# Mutating a minibinder against peptide deformylase

The target is bacterial peptide deformylase: MSVILPVAQRGEEILKIKAAAVAHGEFNSEWLLQLASAMHATMLERNGVGIAAPQVYISKRVIIVASRANPRYPDAPEMDPVVMVNPEVLEFSQETCFGEEGCLSVPNERGEVERAQAVKVRYHTLQGEVVETNFEGFPARIVQHEVDHLDGVLFVDRLSA

The starting binder is: NLKEAEKTLKLQLMIFFPELSSKEIKELVKKFKEVGGTEEDLKKFVSSADYEIKSKFVEKLKKIR

The two are predicted to dock like this:
């Protein structure tokens, strides 16, 4: 069921620590399924295109990547939402691009961030199936942004001083 | 909002206290609701990675009648 969770704000400790991996025995668990559902609803409520579990105070390696046009990102390309458990970026393209980013945990702030133009990602589905896939452009930017959250990095940490 | 905080409390209990049954978790969430647990107390619980702080919060809830 759709549950809106509180969103952690810049400065809070939970956003600065490395999130723990989801153990193999936890795939398909009630808590993992409920977490993913709540993350998705929270993201949609806030017009997000992605969200990481630490942002909802759960220090676990779970992200959602869900590019779609909305008031905050009117030109975002459409994709089916992807829930990624224990995501790993296996490859970053040599080519990079600057793009504007914002964050549900850093309200009223946006900035240009350099990201790889394309990435190869390995992750588990909520059911524990291993998937490898490639993303490019804005979806690749989202993946890199959300994986940073799992490592305690905010987009503002990547801006030029 | 307190409704959002209660759902976060349930998830936190499920994740960090796997020894608790579904019934025990329901009872702890119910106790939190009944005493109007402070937003400050819950904020400290949810924002902490320190298991000892989380355990103290849980023990405090268990003592509520």
């Amino acid at each position: 069921m759709s549950v809106i969770l509180p969103v952690a704000q810049r400065g809070e400790e939970i956003l600065k620590i490395k999130a723990a991996a989801v153990a193999h025995g936890e795939f398909n668990s009630e808590w993992l399924l409920q977490l993913a559902s709540a993350m998705h609803a929270t993201m949609l409520e806030r017009n997000g295109v992605g969200i990481a579990a630490p942002q909802v105070y759960i220090s676990k390696r779970v992200i959602i990547v869900a590019s779609r046009a909305n008031p905050r990102y009117p030109d975002a390309p459409e994709m089916d939402p992807v829930v990624m458990v224990n995501p790993e970026v296996l490859e970053f393209s040599q080519e990079t691009c600057f793009g504007e980013e914002g964050c549900l945990s850093v309200p009223n702030e946006r900035g240009e961030v350099e990201r790889a133009q394309a990435v190869k990602v390995r992750y588990h589905t909520l059911q524990g199936e291993v998937v490898e896939t490639n993303f490019e452009g804005f979806p690749a930017r989202i993946v890199q942004h959300e994986v940073d959250h799992l490592d305690g990095v905010l987009f503002v940490d990547r801006l030029s001083a | 909002n307190l409704k959002e905080a209660e759902k976060t409390l349930k998830l936190q209990l499920m994740i960090f206290f796997p020894e608790l049954s579904s019934k025990e978790i329901k009872e702890l969430v119910k106790k939190f609701k009944e005493v109007g647990g402070t937003e400050e107390d819950l904020k400290k619980f949810v924002s902490s990675a320190d298991y000892e702080i989380k355990s103290k919060f849980v023990e405090k809830l268990k003592k509520i009648r």

All structures and outcomes here are model predictions, and experiments could show something different.

## Mutant 1

Binder residues E4, L11 and M14, all in helix 1, rest on target I4, L5/L35 and E30/W31 respectively. Should I expect E4->Y, L11->F and M14->K to boost binding?

No, a decline is predicted, and the model cannot place the binder confidently. A rigid ring at 11 or a charge at 14 may fit these largely nonpolar contacts poorly.

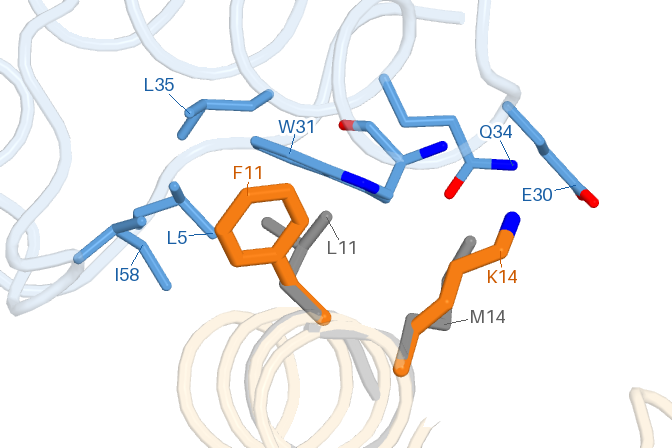
L11->F and M14->K, overlaid on the earlier pose near target L5, W31 and L35, with old side chains gray, new ones orange and target residues blue. In every panel, a dashed line is a polar contact in that particular model; the discussion ignores those that don't recur across predictions.

## Mutant 2

Binder E4 touches target I4, and M14 covers target E30 and W31. Briefly, what do E4->K and M14->G do to binding?

They are predicted to impair it, leaving no reliable pose. Glycine offers the tryptophan no side chain and tends to loosen helices, though the charge reversal may also matter.

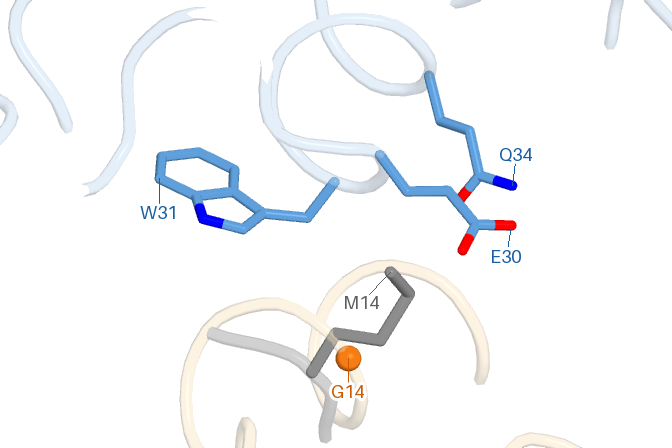
M14->G beside target E30, W31 and Q34.

## Mutant 3

Binder E4 lies against target I4, and V46, in helix 3, against target Y57. True or false: E4->L with V46->D would favor binding.

False; the pair is expected to disfavor it, and the pose becomes uncertain. Aspartate may be costly to shield from water beside an aromatic ring.

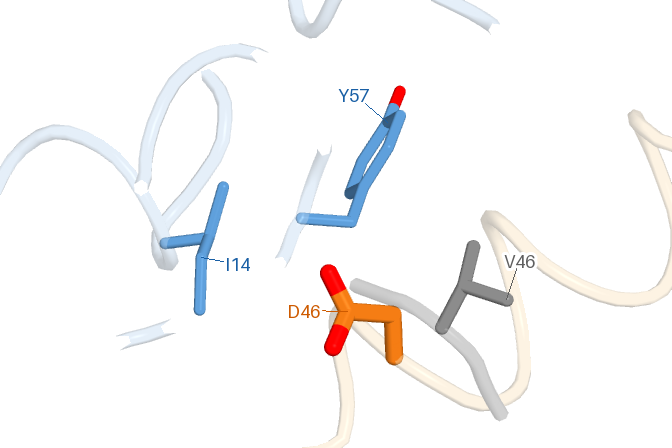
V46->D, overlaid on the earlier pose near target I14 and Y57.

## Mutant 4

In helix 1, binder A5 has no lasting contact, while I15 nestles against target W31 and I58. Should A5->Q with I15->L bind worse than the working design?

Yes, it is predicted to, with no dependable pose. Leucine is as hydrophobic as isoleucine but branches differently, so shape may matter here, unless glutamine is responsible.

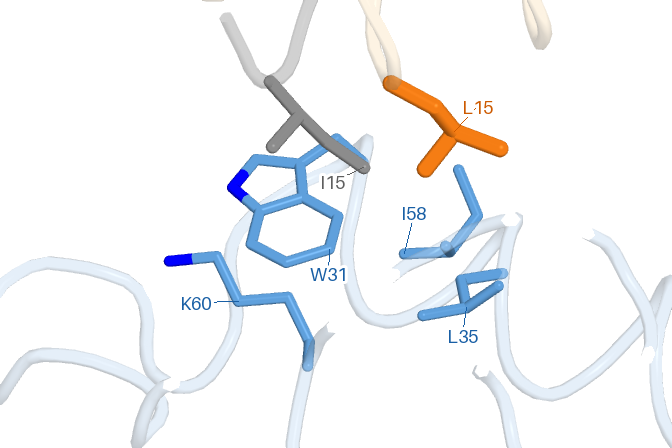
I15->L near target W31, L35 and I58.

## Mutant 5

Binder K7 meets target V3, T8 meets target P6, and M14 meets target E30 and W31. Should I expect a boost from K7->M, T8->Y and M14->K?

No, expect a decline, with the binder's placement in doubt. Tyrosine may be too large for position 8, and lysine again replaces a nonpolar partner for target W31.

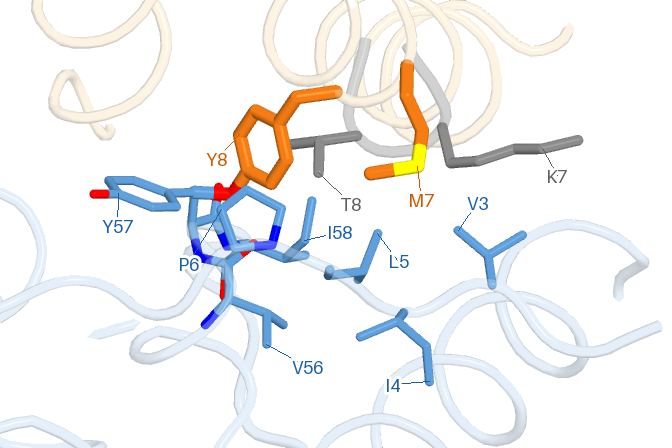
T8->Y and K7->M near target V3, P6 and Y57.

## Mutant 6

Binder K10 grazes target Q34, M14 leans on target E30 and W31, and S47, in helix 3, skims target E12, E13 and I14. How do K10->H, M14->Y and S47->K affect binding?

The prediction is that they impair it, and no convincing pose emerges. Tyrosine may lack the flexibility methionine offers the tryptophan, but the three changes cannot be separated.

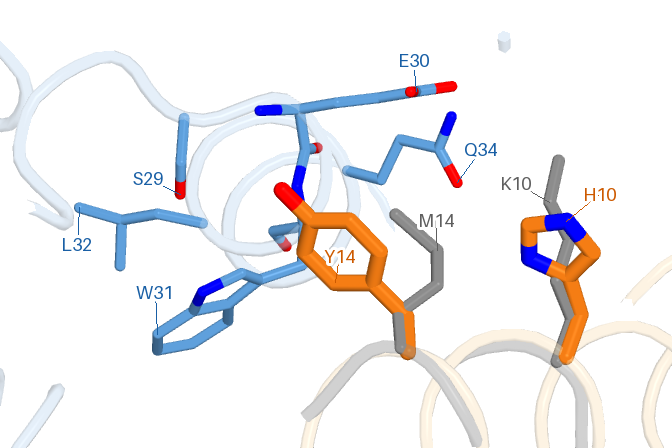
M14->Y and K10->H, overlaid on the earlier pose near target E30, W31 and Q34.

## Mutant 7

Binder K43 and S47 both brush target E12, and S47 also skims target E13 and I14. True or false: K43->E with S47->L would favor binding.

False; computed binding weakens and the pose is unresolved. Facing an acidic patch, a new negative charge could be repelled, and leucine cannot hydrogen-bond through its side chain.

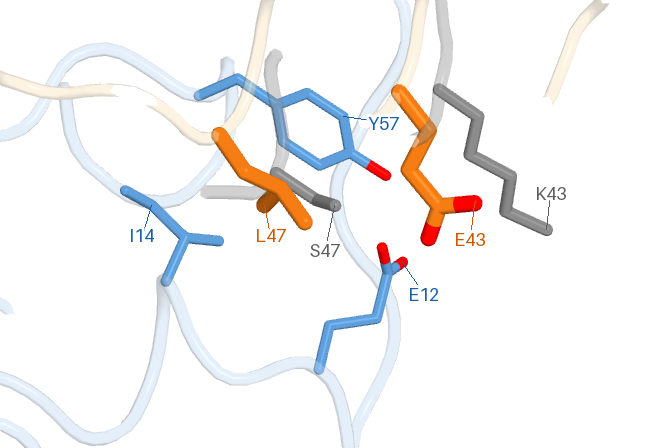
S47->L and K43->E near target E12, I14 and Y57.

## Mutant 8

Binder E4 touches target I4, while Q12 hydrogen-bonds to the backbone of target Y57 and rests on I58. Should E4->M with Q12->H bind worse?

No, predicted binding is about the same, so the starting binder remains the working design. M4 spreads across target I4, L5 and P6, while H12 keeps I58 but loses the hydrogen bond. The two effects may cancel.

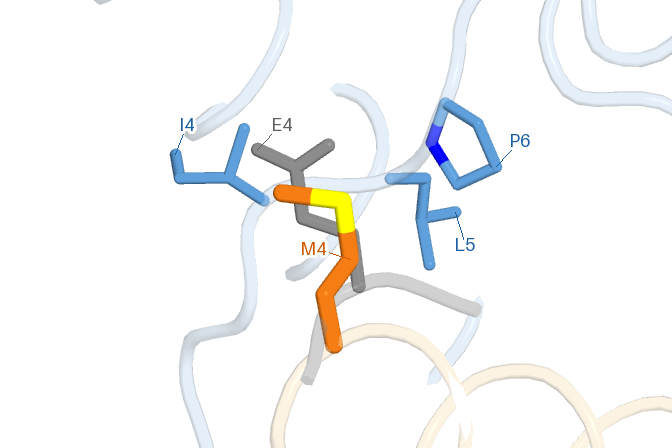
E4->M beside target I4, L5 and P6.

## Mutant 9

Binder E4, K7 and L11 contact target I4, V3 and L5/L35 respectively. Should I expect E4->D, K7->T and L11->M to boost binding?

No, the model predicts a decline and settles on no clear pose. Aspartate and threonine favor helices less than the residues they replace, and methionine may fill leucine's place imperfectly.

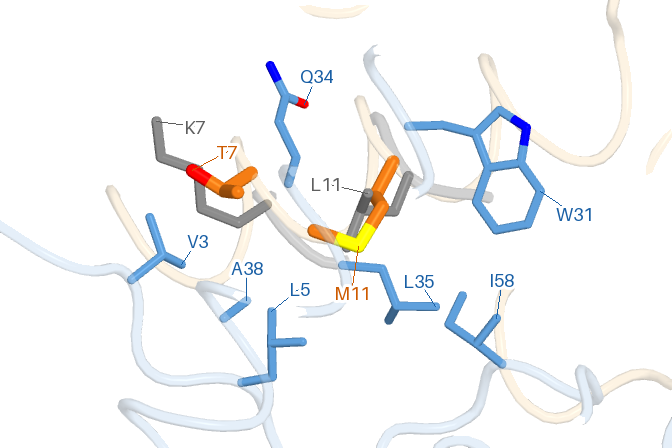
L11->M and K7->T near target V3, L5 and L35.

## Mutant 10

Binder K7 lies on target V3, and L11 against target L5 and L35. Briefly, what about K7->Q with L11->Y?

The pair is predicted to impair binding, without a trustworthy pose. A large ring with a polar hydroxyl may be awkward among these leucines.

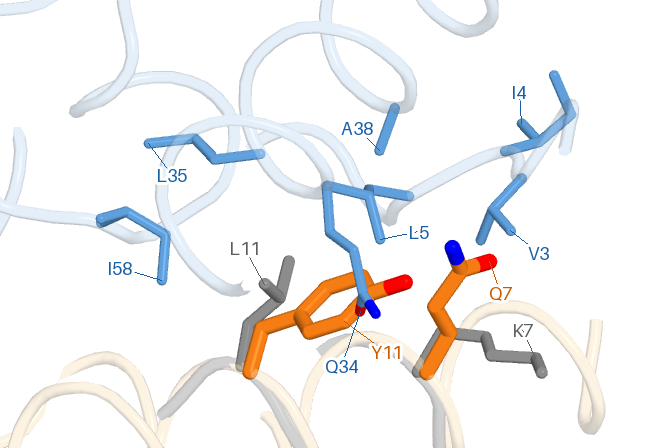
L11->Y and K7->Q, overlaid on the earlier pose near target V3, L5 and L35.

## Mutant 11

Binder Q12 bonds to the backbone of target Y57 and touches I58, while V46 also meets Y57. True or false: Q12->E with V46->I would favor binding.

False; it should disfavor binding in the model, and the pose is doubtful. Glutamate lacks glutamine's hydrogen-bond donor and adds a charge, while isoleucine might crowd the tyrosine.

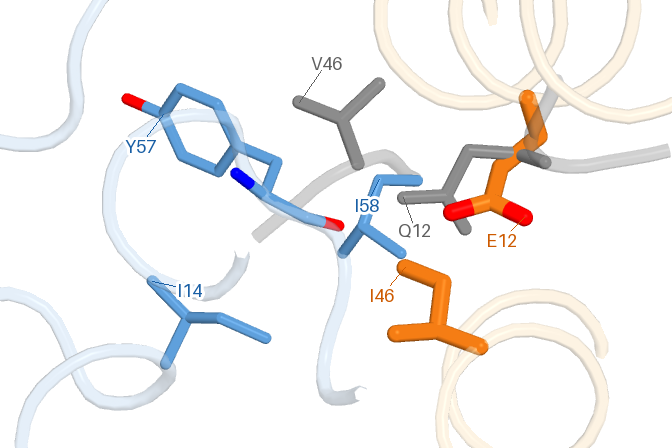
Q12->E and V46->I near target Y57 and I58.

## Mutant 12

Binder K7 rests on target V3, and K43 only brushes target E12. Should K7->Q with K43->R bind worse than the working design?

No, it is predicted to bind better and becomes the working design. Both positions keep their contacts, and binder E4 gains target P6, which hardly explains the improvement. Since Q7 is tolerated here, L11->Y is the likelier culprit in mutant 10.

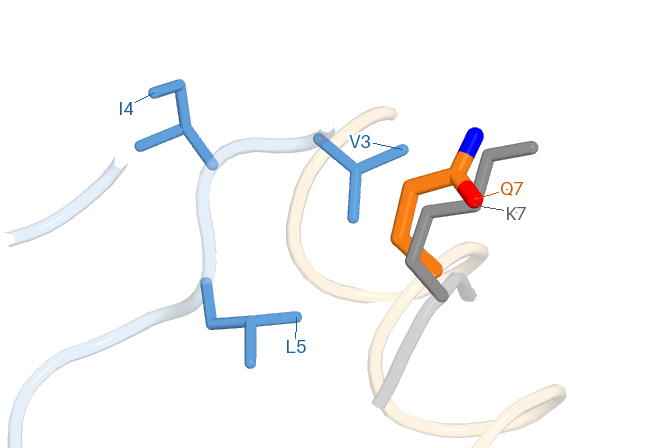
K7->Q beside target V3, I4 and L5.

## Mutant 13

Binder A5 makes no steady contact, and T8 sits on target P6. Should I expect A5->H with T8->V to boost binding?

Yes, a large boost is predicted, and both mutations are carried forward. H5 and V8 both press on target P6. Binder L11 gains target L5 and F16 gains target K60, while L11 and Q12 lose target I58. Valine swaps threonine's hydroxyl for a methyl and histidine adds a ring, so either may suit the nonpolar proline.

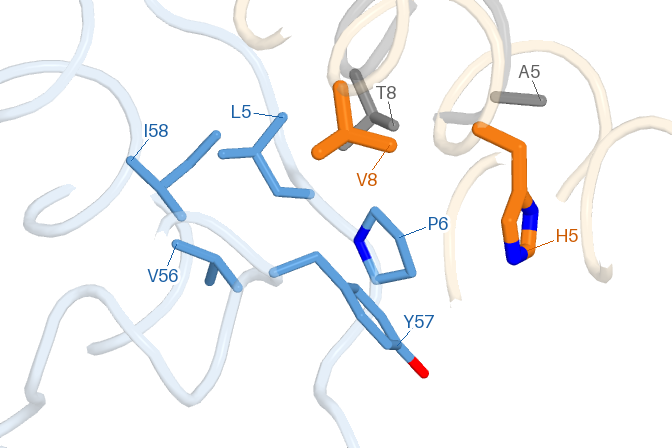
T8->V and A5->H near target L5, P6 and Y57.

## Mutant 14

Binder H5 covers target P6, and S47 now hydrogen-bonds to target E12 and touches Y57. What do H5->I and S47->L mean for binding?

They are expected to impair it, and neither is kept. I5 scarcely reaches target P6, L47 retains Y57 but gives up the hydrogen bond, and binder F16 loses target K60. Hydrophobicity apparently cannot replace these specific contacts.

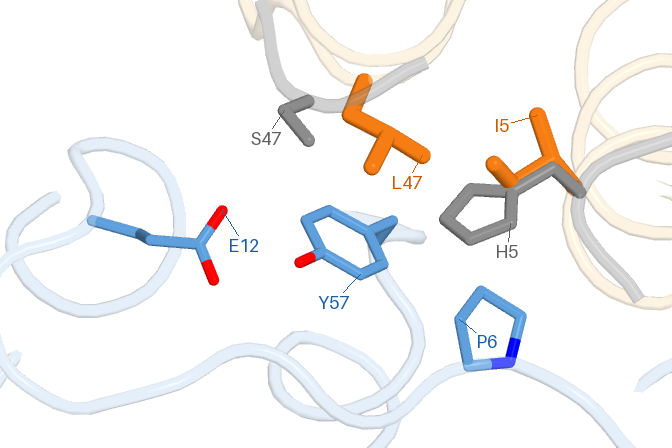
S47->L and H5->I near target P6, E12 and Y57.

## Mutant 15

Binder N1 has no stable contact, E4 spans target I4, L5 and P6, and loop residue A49 grazes target E13 and I17. True or false: N1->S, E4->Q and A49->N would favor binding.

True, as predicted, and all three join the working design. S1 stays free, Q4 keeps target I4 and L5, and N49 settles against target I14 and I17. Binder L11 loses target L5, and F16 loses target K60. The added loop packing or the neutral residue at 4 could account for the gain.

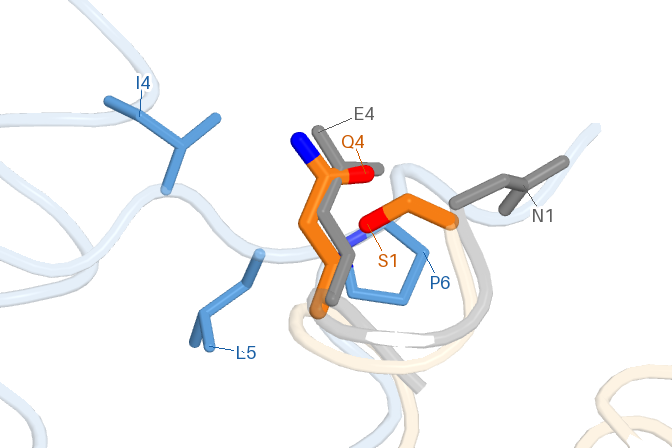
E4->Q and N1->S, with target I4, L5 and P6.

## Mutant 16

Binder Q7 lies on target V3, and S22, in helix 2, just reaches target E30. Should Q7->A with S22->N bind worse?

No, the prediction is about the same, and the working design stays. A7 only grazes target V3 and L5, while N22 hydrogen-bonds to target E30. These may offset each other, or both may matter little.

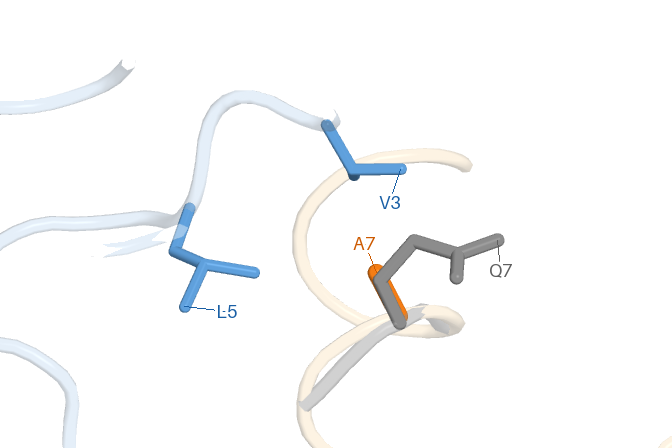
Q7->A beside target V3 and L5.

## Mutant 17

Binder Q7 meets target V3, while K54, in helix 4, has no steady partner. Should I expect Q7->A with K54->L to boost binding?

No, expect no change, so neither is adopted. A7 still contacts target V3, L54 finds no partner, and binder N49 loses target I17. Position 7 seems not to need a long side chain.

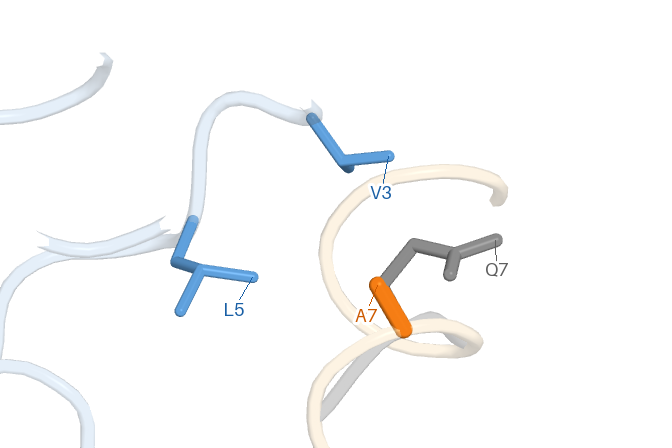
Q7->A near target V3 and L5.

## Mutant 18

Binder S22 skims target E30, and I64, in helix 4, makes no lasting contact. Briefly, how do S22->N and I64->V affect binding?

Essentially no effect is predicted, and the working design stands. N22 again bonds to target E30, while V64 stays off the interface. The bond may add little because water satisfies these groups equally well.

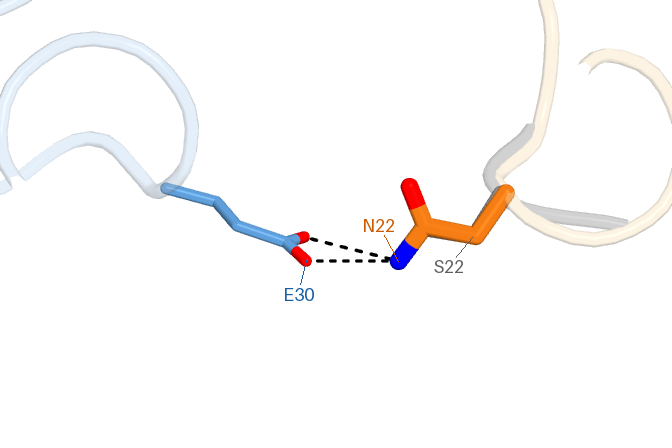
S22->N beside target E30.

## Mutant 19

Binder V8 fits against target L5 and P6, and V46 now only brushes target Y57. True or false: V8->I with V46->F would favor binding.

False; predicted binding is far weaker. Yet both new side chains meet target Y57, binder Q12 regains target I58, and binder Q4 and R43 hydrogen-bond to the target's I4 backbone and Y57 respectively. These added contacts do not explain the drop, though crowding around the tyrosine might.

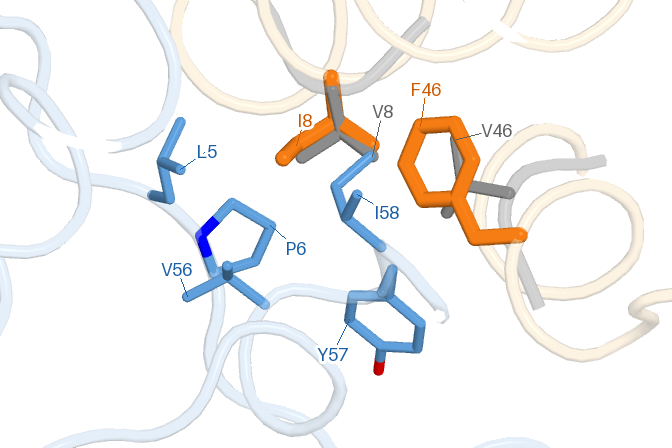
V8->I and V46->F near target L5, P6 and Y57.

## What does this target want from a binder?

The best design is mutant 15, which carries N1->S, E4->Q, A5->H, K7->Q, T8->V, K43->R and A49->N. It has a confidently modelled interface and is predicted to bind far better than the starting binder.

Its sequence is: SLKQHEQVLKLQLMIFFPELSSKEIKELVKKFKEVGGTEEDLRKFVSSNDYEIKSKFVEKLKKIR

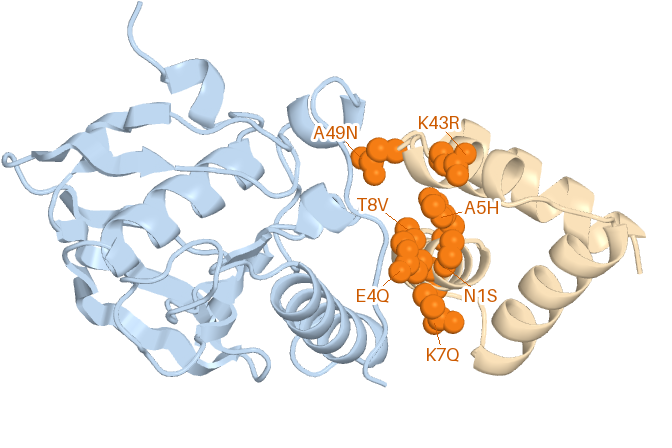
The final complex, with the target pale blue, the binder pale orange and side chains that differ from the start as orange spheres.

The predictions favor a closely fitted helix 1. Against the target's V3 to P6 stretch, they favor neutral glutamine at binder position 4, histidine at 5 and compact, nonpolar valine at 8, with glutamine or alanine at 7. Nonpolar L11, M14 and I15 cover target W31 and nearby L35 and I58, while binder Q12 hydrogen-bonds to the target's Y57 backbone. At a second patch, small polar residues suit the binder: S47 bonds to target E12, and N49 lies against target I14 and I17.

The predictions discourage larger side chains at binder positions 8 and 46, aromatics at 11, replacing M14 or I15, leucine at 47, and acids at 12, 43 or 46. All these mutations came in combinations, so their individual roles remain inferences, and extra contacts alone do not guarantee better predicted binding.